The target is the protein TonB from Gammaproteobacteria.

Target sequence: MKICLLTLVLLSGGVFATDSENCDSGFPISAARQGIEGFVQLGFDISTEGKPVNIKVIKSEPEGVFDAPAICALSKWQYKPKIVNGVAVTETGVKVQLDWDLE

Starting nanobody (VHH), numbered sequentially rather than by an antibody scheme: QLQLVESGGGLVQPGGSLRLSCEASGFTSSIKSEAWYRQAPGKQRELVAFILIGGAKFYADSVKGRFTISRDNAKNTVYLQMNSLRPEDTAIYYCAKSDGYYPQDYPPYWGKGTPVTVSS

Backbone model:
């Protein structure tokens, strides 16, 4: 029963997909206390507005530790939209890796 | 006015190491990302690495595993540790800062660059 009334997305533009502005992209406190470092590889598309959408974790190490802050960080990025014949188009299949290390 | 001064470039043999520094003065609290770019003769400037306010780091595939970006907040200085250098790393290296989270294309603040030559 996972249906989601998640469709209760109320705000314009998919509040749940874009509520990234209120998320925490920092180094997780428990990981920092334990000296845990790692990375997350993300796959995504770039919307016609230049925003990362359809963000997916391709690989992460340690699994699950940095996923949320990685998605959060990427969701705040702004790209220049891809233009084809004067029209903004969605760019698909984009990948990035973000690393967390302790200094 | 924010000023960025790079140092640490020079001539090094393949397999060698260099550590670049970028010291900032006139810093504002609006900076969200800090980066190193490089430009080889006859080529377009390319992003090498960046660090976000929150600690996430990015590296271009060509330097991953060999280069490390870091920041010393007390000194307002960003570093690029370059190990296992190759001739194709020869370029002018530029420090950049941005008030956005993704410093591609036109970061608003650039240093003057420090040349790195990797050659026998």
């Amino acid at each position: 029963m996972k249906i989601c009334l998640l469709t209760l997305v109320l705000l314009s533009g998919g509040v749940f997909a874009t509520d990234s502005e209120n998320c925490d992209s920092g180094f997780p406190i428990s990981a920092a206390r334990q000296g845990i470092e790692g990375f997350v590889q993300l796959g995504f598309d770039i919307s016609t507005e230049g925003k990362p959408v359809n963000i997916k974790v391709i690989k992460s190490e340690p699994e699950g530790v940095f996923d949320a802050p990685a998605i959060c960080a990427l969701s705040k990025w702004q790209y220049k939209p891809k233009i084809v014949n004067g029209v903004a188009v969605t760019e698909t299949g984009v990948k990035v890796q973000l690393d967390w290390d302790l200094e | 006015q924010l000023q960025l001064v790079e140092s640490g470039g020079g001539l090094v043999q393949p397999g060698g190491s260099l550590r670049l520094s970028c010291e900032a003065s006139g810093f504002t609290s609006s900076i969200k990302s800090e980066a190193w770019y490089r430009q080889a003769p006859g080529k377009q400037r390319e992003l090498v690495a960046f660090i976000l306010i929150g600690g996430a780091k990015f590296y271009a595939d060509s330097v991953k595993g060999r280069f490390t970006i870091s920041r010393d907040n007390a000194k307002n200085t960003v570093y690029l540790q370059m190990n296992s250098l190759r001739p194709e790393d020869t370029a002018i290296y530029y420090c950049a800062k941005s008030d956005g989270y993704y410093p591609q294309d036109y970061p608003p603040y650039w240093g003057k660059g420090t040349p790195v030559t990797v050659s026998s």

All structures and binding outcomes here are predictions from a modelled interface, not measurements.

## Step 1: A56I/Y101S

The binder mutations A56I/Y101S, in CDR2 and CDR3 respectively, give a design that ranks worse than the start. A56 rests against target W100, and the larger isoleucine also reaches target S25 and L98. Y101 lies against target K76, whereas serine only grazes target W77.

The binder shifts, its F58 gaining target W77 and L98 while its F50 loses W77. Added hydrophobic contact is thus no guarantee of improvement, though the effects of the two mutations cannot be separated.

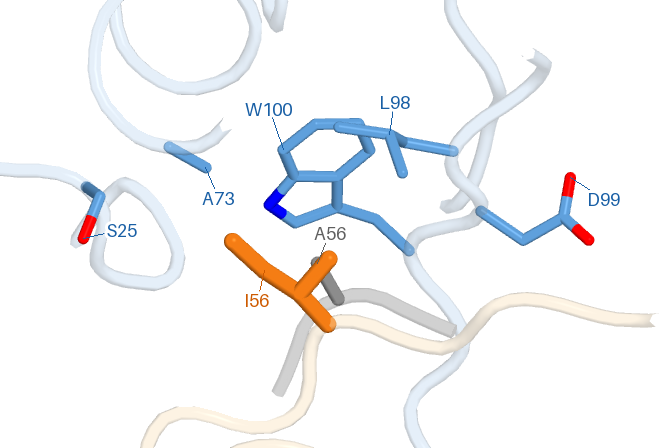
A56I near target S25, L98 and W100, with the old side chain in gray, the new one in orange and target residues in blue. Here and below, any dashes link polar atoms that lie close in one sampled model; the text follows the consensus of the predictions, so the two can differ.

## Step 2: P103A

With P103A in CDR3, the binder is predicted to bind worse than the start. The proline has no stable target contact, and alanine gains one with target W77. However, the binder moves and its Y102 loses that same tryptophan. Proline restricts the backbone, so it may help position its aromatic neighbor in this design.

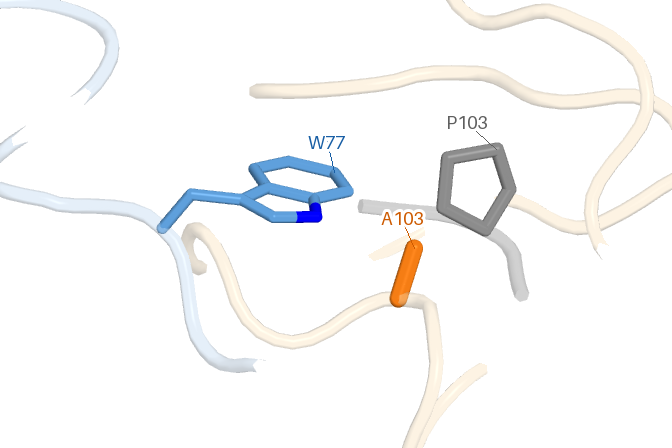
P103A beside target W77.

## Step 3: A56I/Q104P

The modelled interface deteriorates with A56I/Q104P, in CDR2 and CDR3. Isoleucine adds target L98 to the W100 contact, and the binder again shifts. Position 104 makes no lasting contact as either residue. Two poorer designs now share A56I, which casts suspicion on bulk at 56, although neither tests it alone.

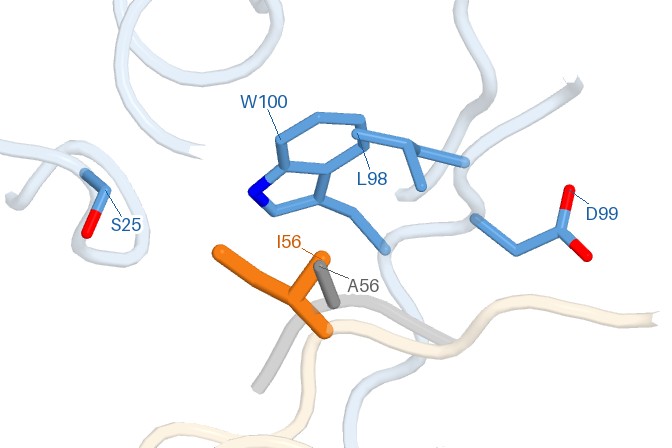
A56I with target S25, L98, D99 and W100.

## Step 4: L52N

L52N, in CDR2, ranks far worse than the start. Leucine presses against target W77, a good match between an aliphatic side chain and a broad aromatic ring. With asparagine, the model cannot place the binder reliably, so there are no new contacts to read. The two residues are similar in size, which suggests that nonpolar character is what matters here.

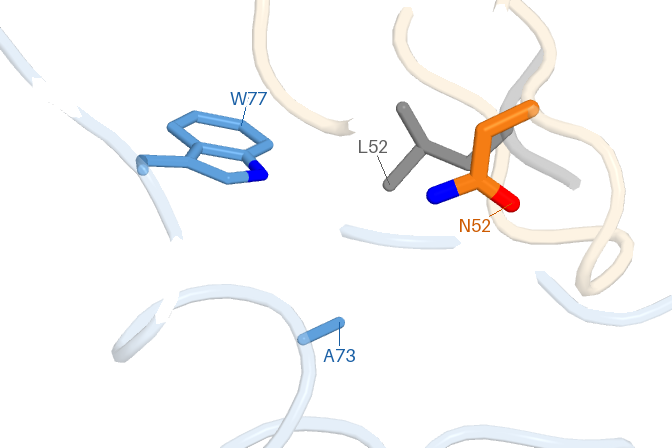
L52N laid onto the earlier design's pose, near target A73 and W77.

## Step 5: F50L

F50L, in CDR2, leaves predicted binding about the same. Both phenylalanine and leucine touch target W77, so an aromatic ring seems unnecessary at this position. The starting sequence remains the best design so far.

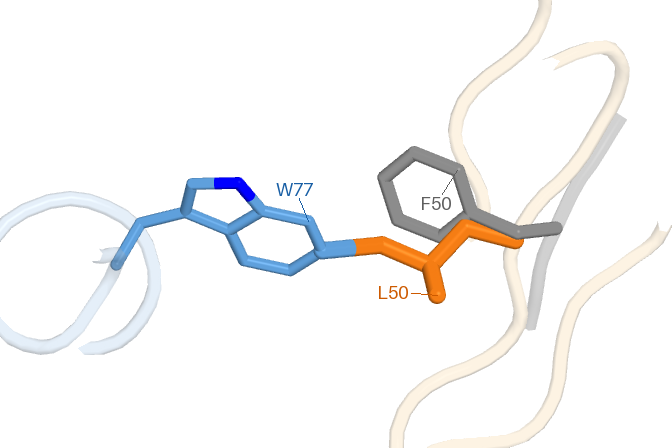
F50L next to target W77.

## Step 6: A56M/F58A

The CDR2 pair A56M/F58A makes the design far less likely to bind, by the model. Beforehand, A56 meets target W100 and F58 meets target V96; afterwards, no trustworthy binding arrangement emerges. Methionine may crowd one site, alanine may leave a gap at the other, or both may contribute.

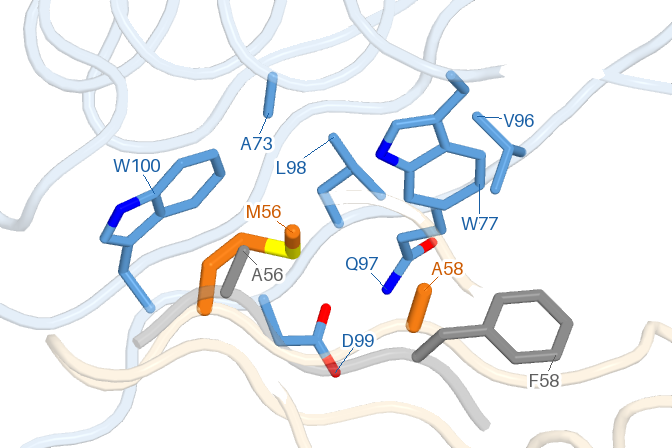
A56M/F58A with target W77 and the strand from V96 to W100.

## Step 7: G54F

G54F, in CDR2, is predicted to bind worse than the start. Glycine forms a backbone-to-backbone hydrogen bond with target F27, while phenylalanine merely brushes target G26 and F27. As the binder repositions, its F58 gains target W77 and its K57 stops packing against target D101. Glycine allows backbone shapes that other residues resist, and the hydrogen bond may depend on that freedom.

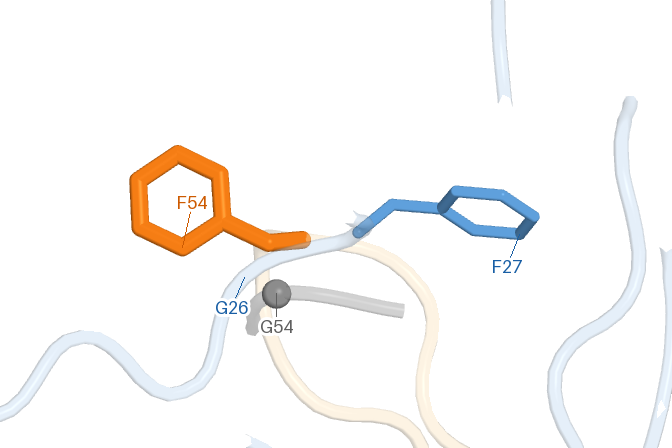
G54F beside target G26 and F27.

## Step 8: F58N

With F58N in CDR2, the modelled interface improves. Phenylalanine's nonpolar contact with target V96 gives way to a hydrogen bond from asparagine to the backbone of target Q97. The binder shifts, and its A56 now reaches target L98.

An exposed strand offers polar backbone groups even where its side chains are hydrophobic, and a short amide appears well suited to use them. This variant becomes the best design so far.

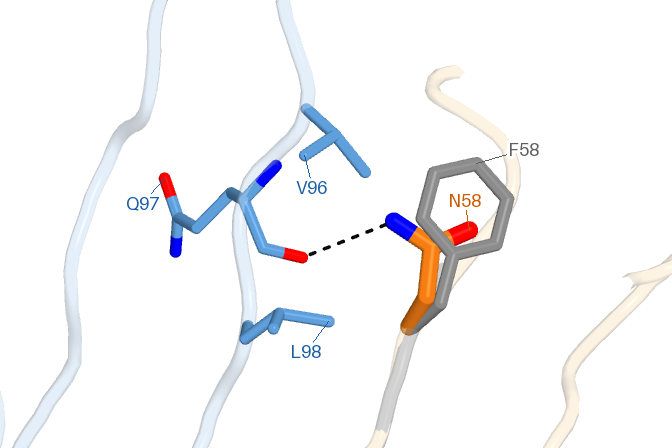
F58N along target V96, Q97 and L98.

## Step 9: S29F/P107G

Adding S29F/P107G, in CDR1 and CDR3, yields about the same ranking as F58N alone. Neither position holds a consistent target contact before or after. Elsewhere, binder Y101 gains packing with target W77 and a backbone hydrogen bond with target Q78, and binder P103 meets target Y79. The contacts do not explain why these gains bring no benefit, and the pair is not kept.

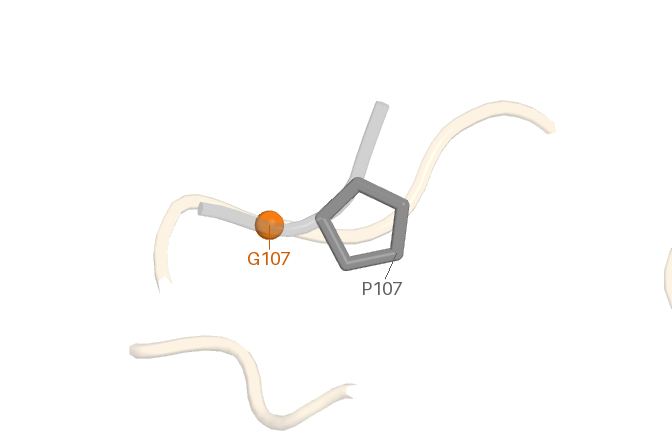
P107G, with no target residue close enough to be drawn.

## Step 10: P103A with N58 present

The CDR3 mutation P103A, now made in the F58N design, is predicted to bind about as well as that design. Alanine again reaches target W77 where proline has no stable contact, and binder Y101 also gains W77.

Unlike in step 2, binder Y102 loses no contact, which may account for the milder result. The same mutation can behave differently in different backgrounds. Proline stays.

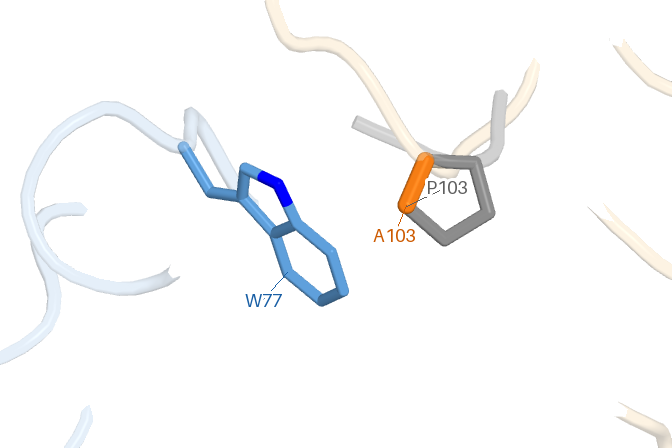
P103A and target W77.

## Step 11: F50L/Y101D

F50L/Y101D, in CDR2 and CDR3, ranks better than the F58N design. Leucine keeps position 50's contact with target W77. At binder position 101, tyrosine's packing against target K76 becomes a salt bridge from aspartate. The pose adjusts: binder N58 gains target W77, binder Y102 gains target K76, and binder A56 loses target L98.

F50L alone is neutral in step 5, so pairing a negative charge with the lysine is the likelier source of the gain, though that comparison uses an earlier background. Both mutations carry forward.

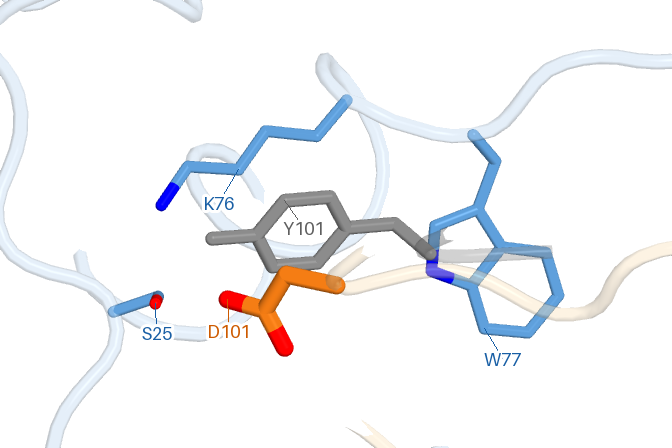
Y101D with target S25, K76 and W77.

## Step 12: I53S/D105E

I53S/D105E, in CDR2 and CDR3, makes the design more likely to bind, by the model. Position 53 has no persistent target contact as either residue, and both acids at 105 form a salt bridge with target K80. Binder L52 takes over from L50 against target W77, while binder Y102 loses target K76.

Glutamate's longer reach might ease the salt bridge, or serine might let neighboring L52 settle, but the contacts do not single out a cause. Both mutations join the best design so far.

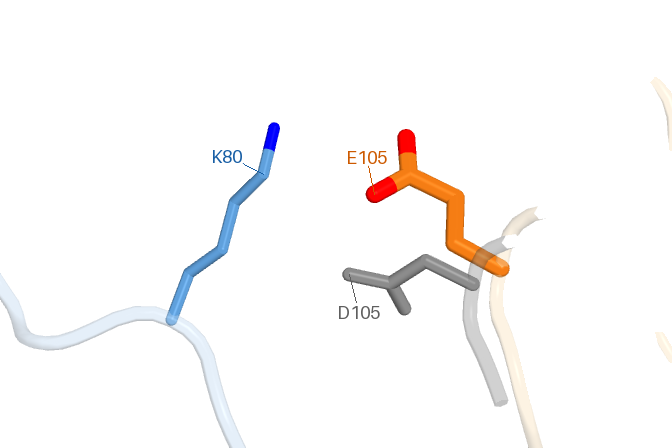
D105E beside target K80.

## Step 13: K57E

K57E, in CDR2, is predicted to bind far worse than the step 12 design. Lysine forms salt bridges with target D101 and E103. Glutamate keeps the backbone hydrogen bond with target D99 and still touches target D101, but now sets one negative charge beside another. Binder L52 also loses target W77.

Since the backbone pairing survives, the likely cause is the switch from attraction to repulsion at this acidic patch.

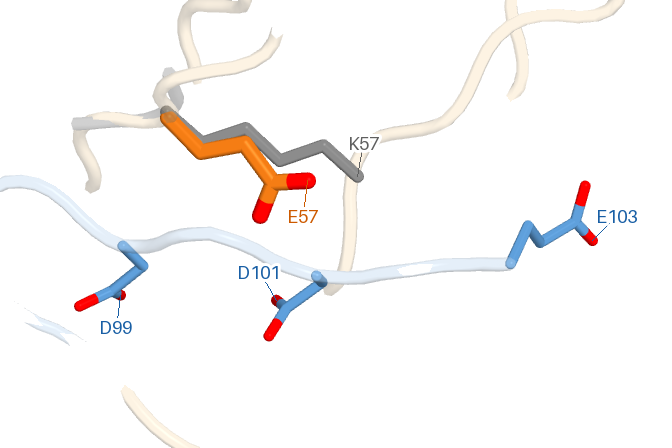
K57E among target D99, D101 and E103.

## Step 14: D101E/P103M

The modelled interface deteriorates sharply when the best design so far takes D101E/P103M in CDR3. Glutamate preserves the salt bridge with target K76. Binder P103, which in this design lies against target W77, becomes a methionine with no settled contact, and binder Y102 loses its hydrogen bond to target Q78.

A longer acid, the loss of proline's rigidity, or both may distort the loop. Keeping the charge pair is evidently not enough.

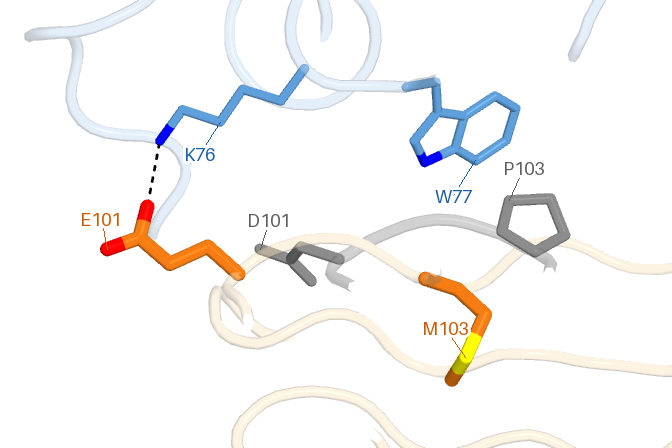
D101E/P103M with target K76 and W77.

## Step 15: A56M

On its own, the CDR2 mutation A56M ranks far worse than the best design so far. Methionine touches target L98 and W100 just as alanine does, so the differences lie elsewhere. Binder L50, N58 and Y102 gain target W77, L98 and K76, respectively. Meanwhile, binder L52 loses target W77, framework S70 loses target E103, and Y102 loses its hydrogen bond to target Q78.

Extra bulk at 56 seems to disturb the wider interface, a reading consistent with steps 1, 3 and 6.

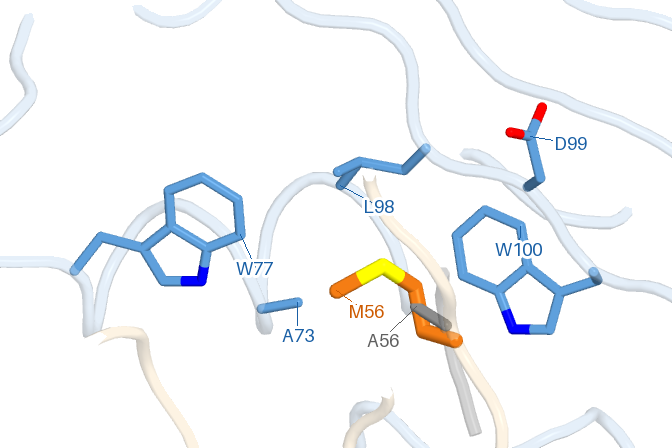
A56M near target W77, L98 and W100.

## Step 16: N58L/P103Y

With N58L/P103Y, in CDR2 and CDR3, the model finds binding far less likely than for the best design so far. Leucine keeps target W77 and adds target V96 and L98, but its side chain cannot make asparagine's hydrogen bond to target Q97. Tyrosine only skims target W77 and Q78, whereas proline sits against W77.

Binder L52 and S70 lose target W77 and E103, respectively, and binder D101 loses its salt bridge with target K76. Either mutation could be responsible, and neither is kept.

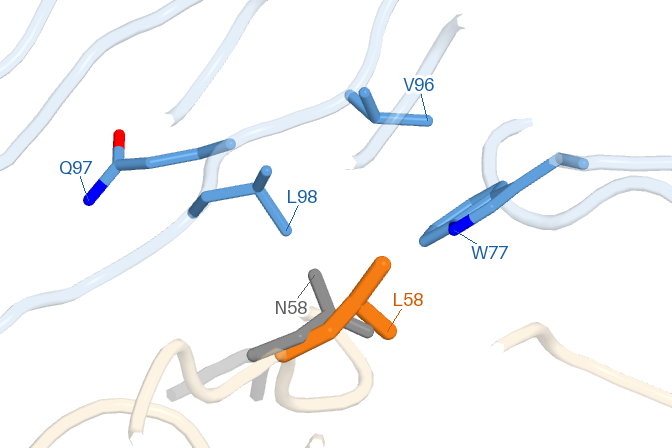
N58L with target W77, V96, Q97 and L98.

## What the target wants from a binder

The best design overall comes from step 12. It carries F50L/I53S/F58N/Y101D/D105E, is predicted to bind far better than the start, and has a confidently modelled interface.

Final sequence: QLQLVESGGGLVQPGGSLRLSCEASGFTSSIKSEAWYRQAPGKQRELVALILSGGAKNYADSVKGRFTISRDNAKNTVYLQMNSLRPEDTAIYYCAKSDGDYPQEYPPYWGKGTPVTVSS

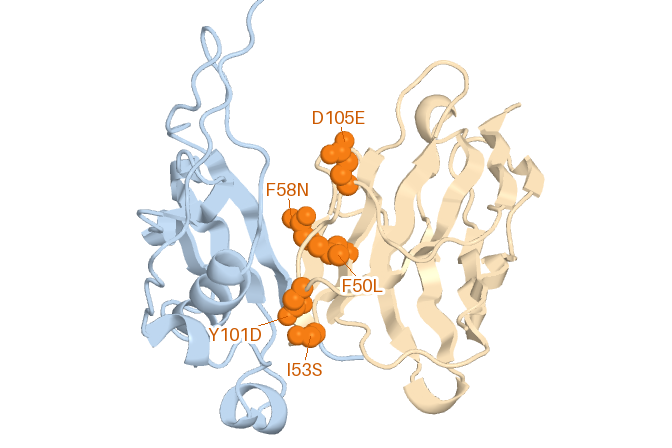
The whole final complex, with the target in pale blue, the binder in pale orange and side chains that differ from the start as orange spheres.

In CDR2, the predictions favor a close fit along the target strand from V96 to W100. That means a small A56 against target L98 and W100, and an amide at 58 to hydrogen bond with the target Q97 backbone. Between them, a positive K57 pairs its backbone with target D99 and its charge with target D101 and E103, the latter also touched by framework S70. Glycine at 54 supplies the backbone bond to target F27.

Target W77 is the hub of the packing, met by nonpolar binder L52 together with N58, Y102 and P103; Y102 also hydrogen bonds to target Q78. In CDR3, the favored design places acids at 101 and 105 opposite target K76 and K80.

The predictions argue against bulk at binder positions 54 or 56, a polar replacement for L52, and a negative charge at 57. Replacing N58 or putting a large residue at 103 also looks unfavorable, though that evidence comes only from paired mutations.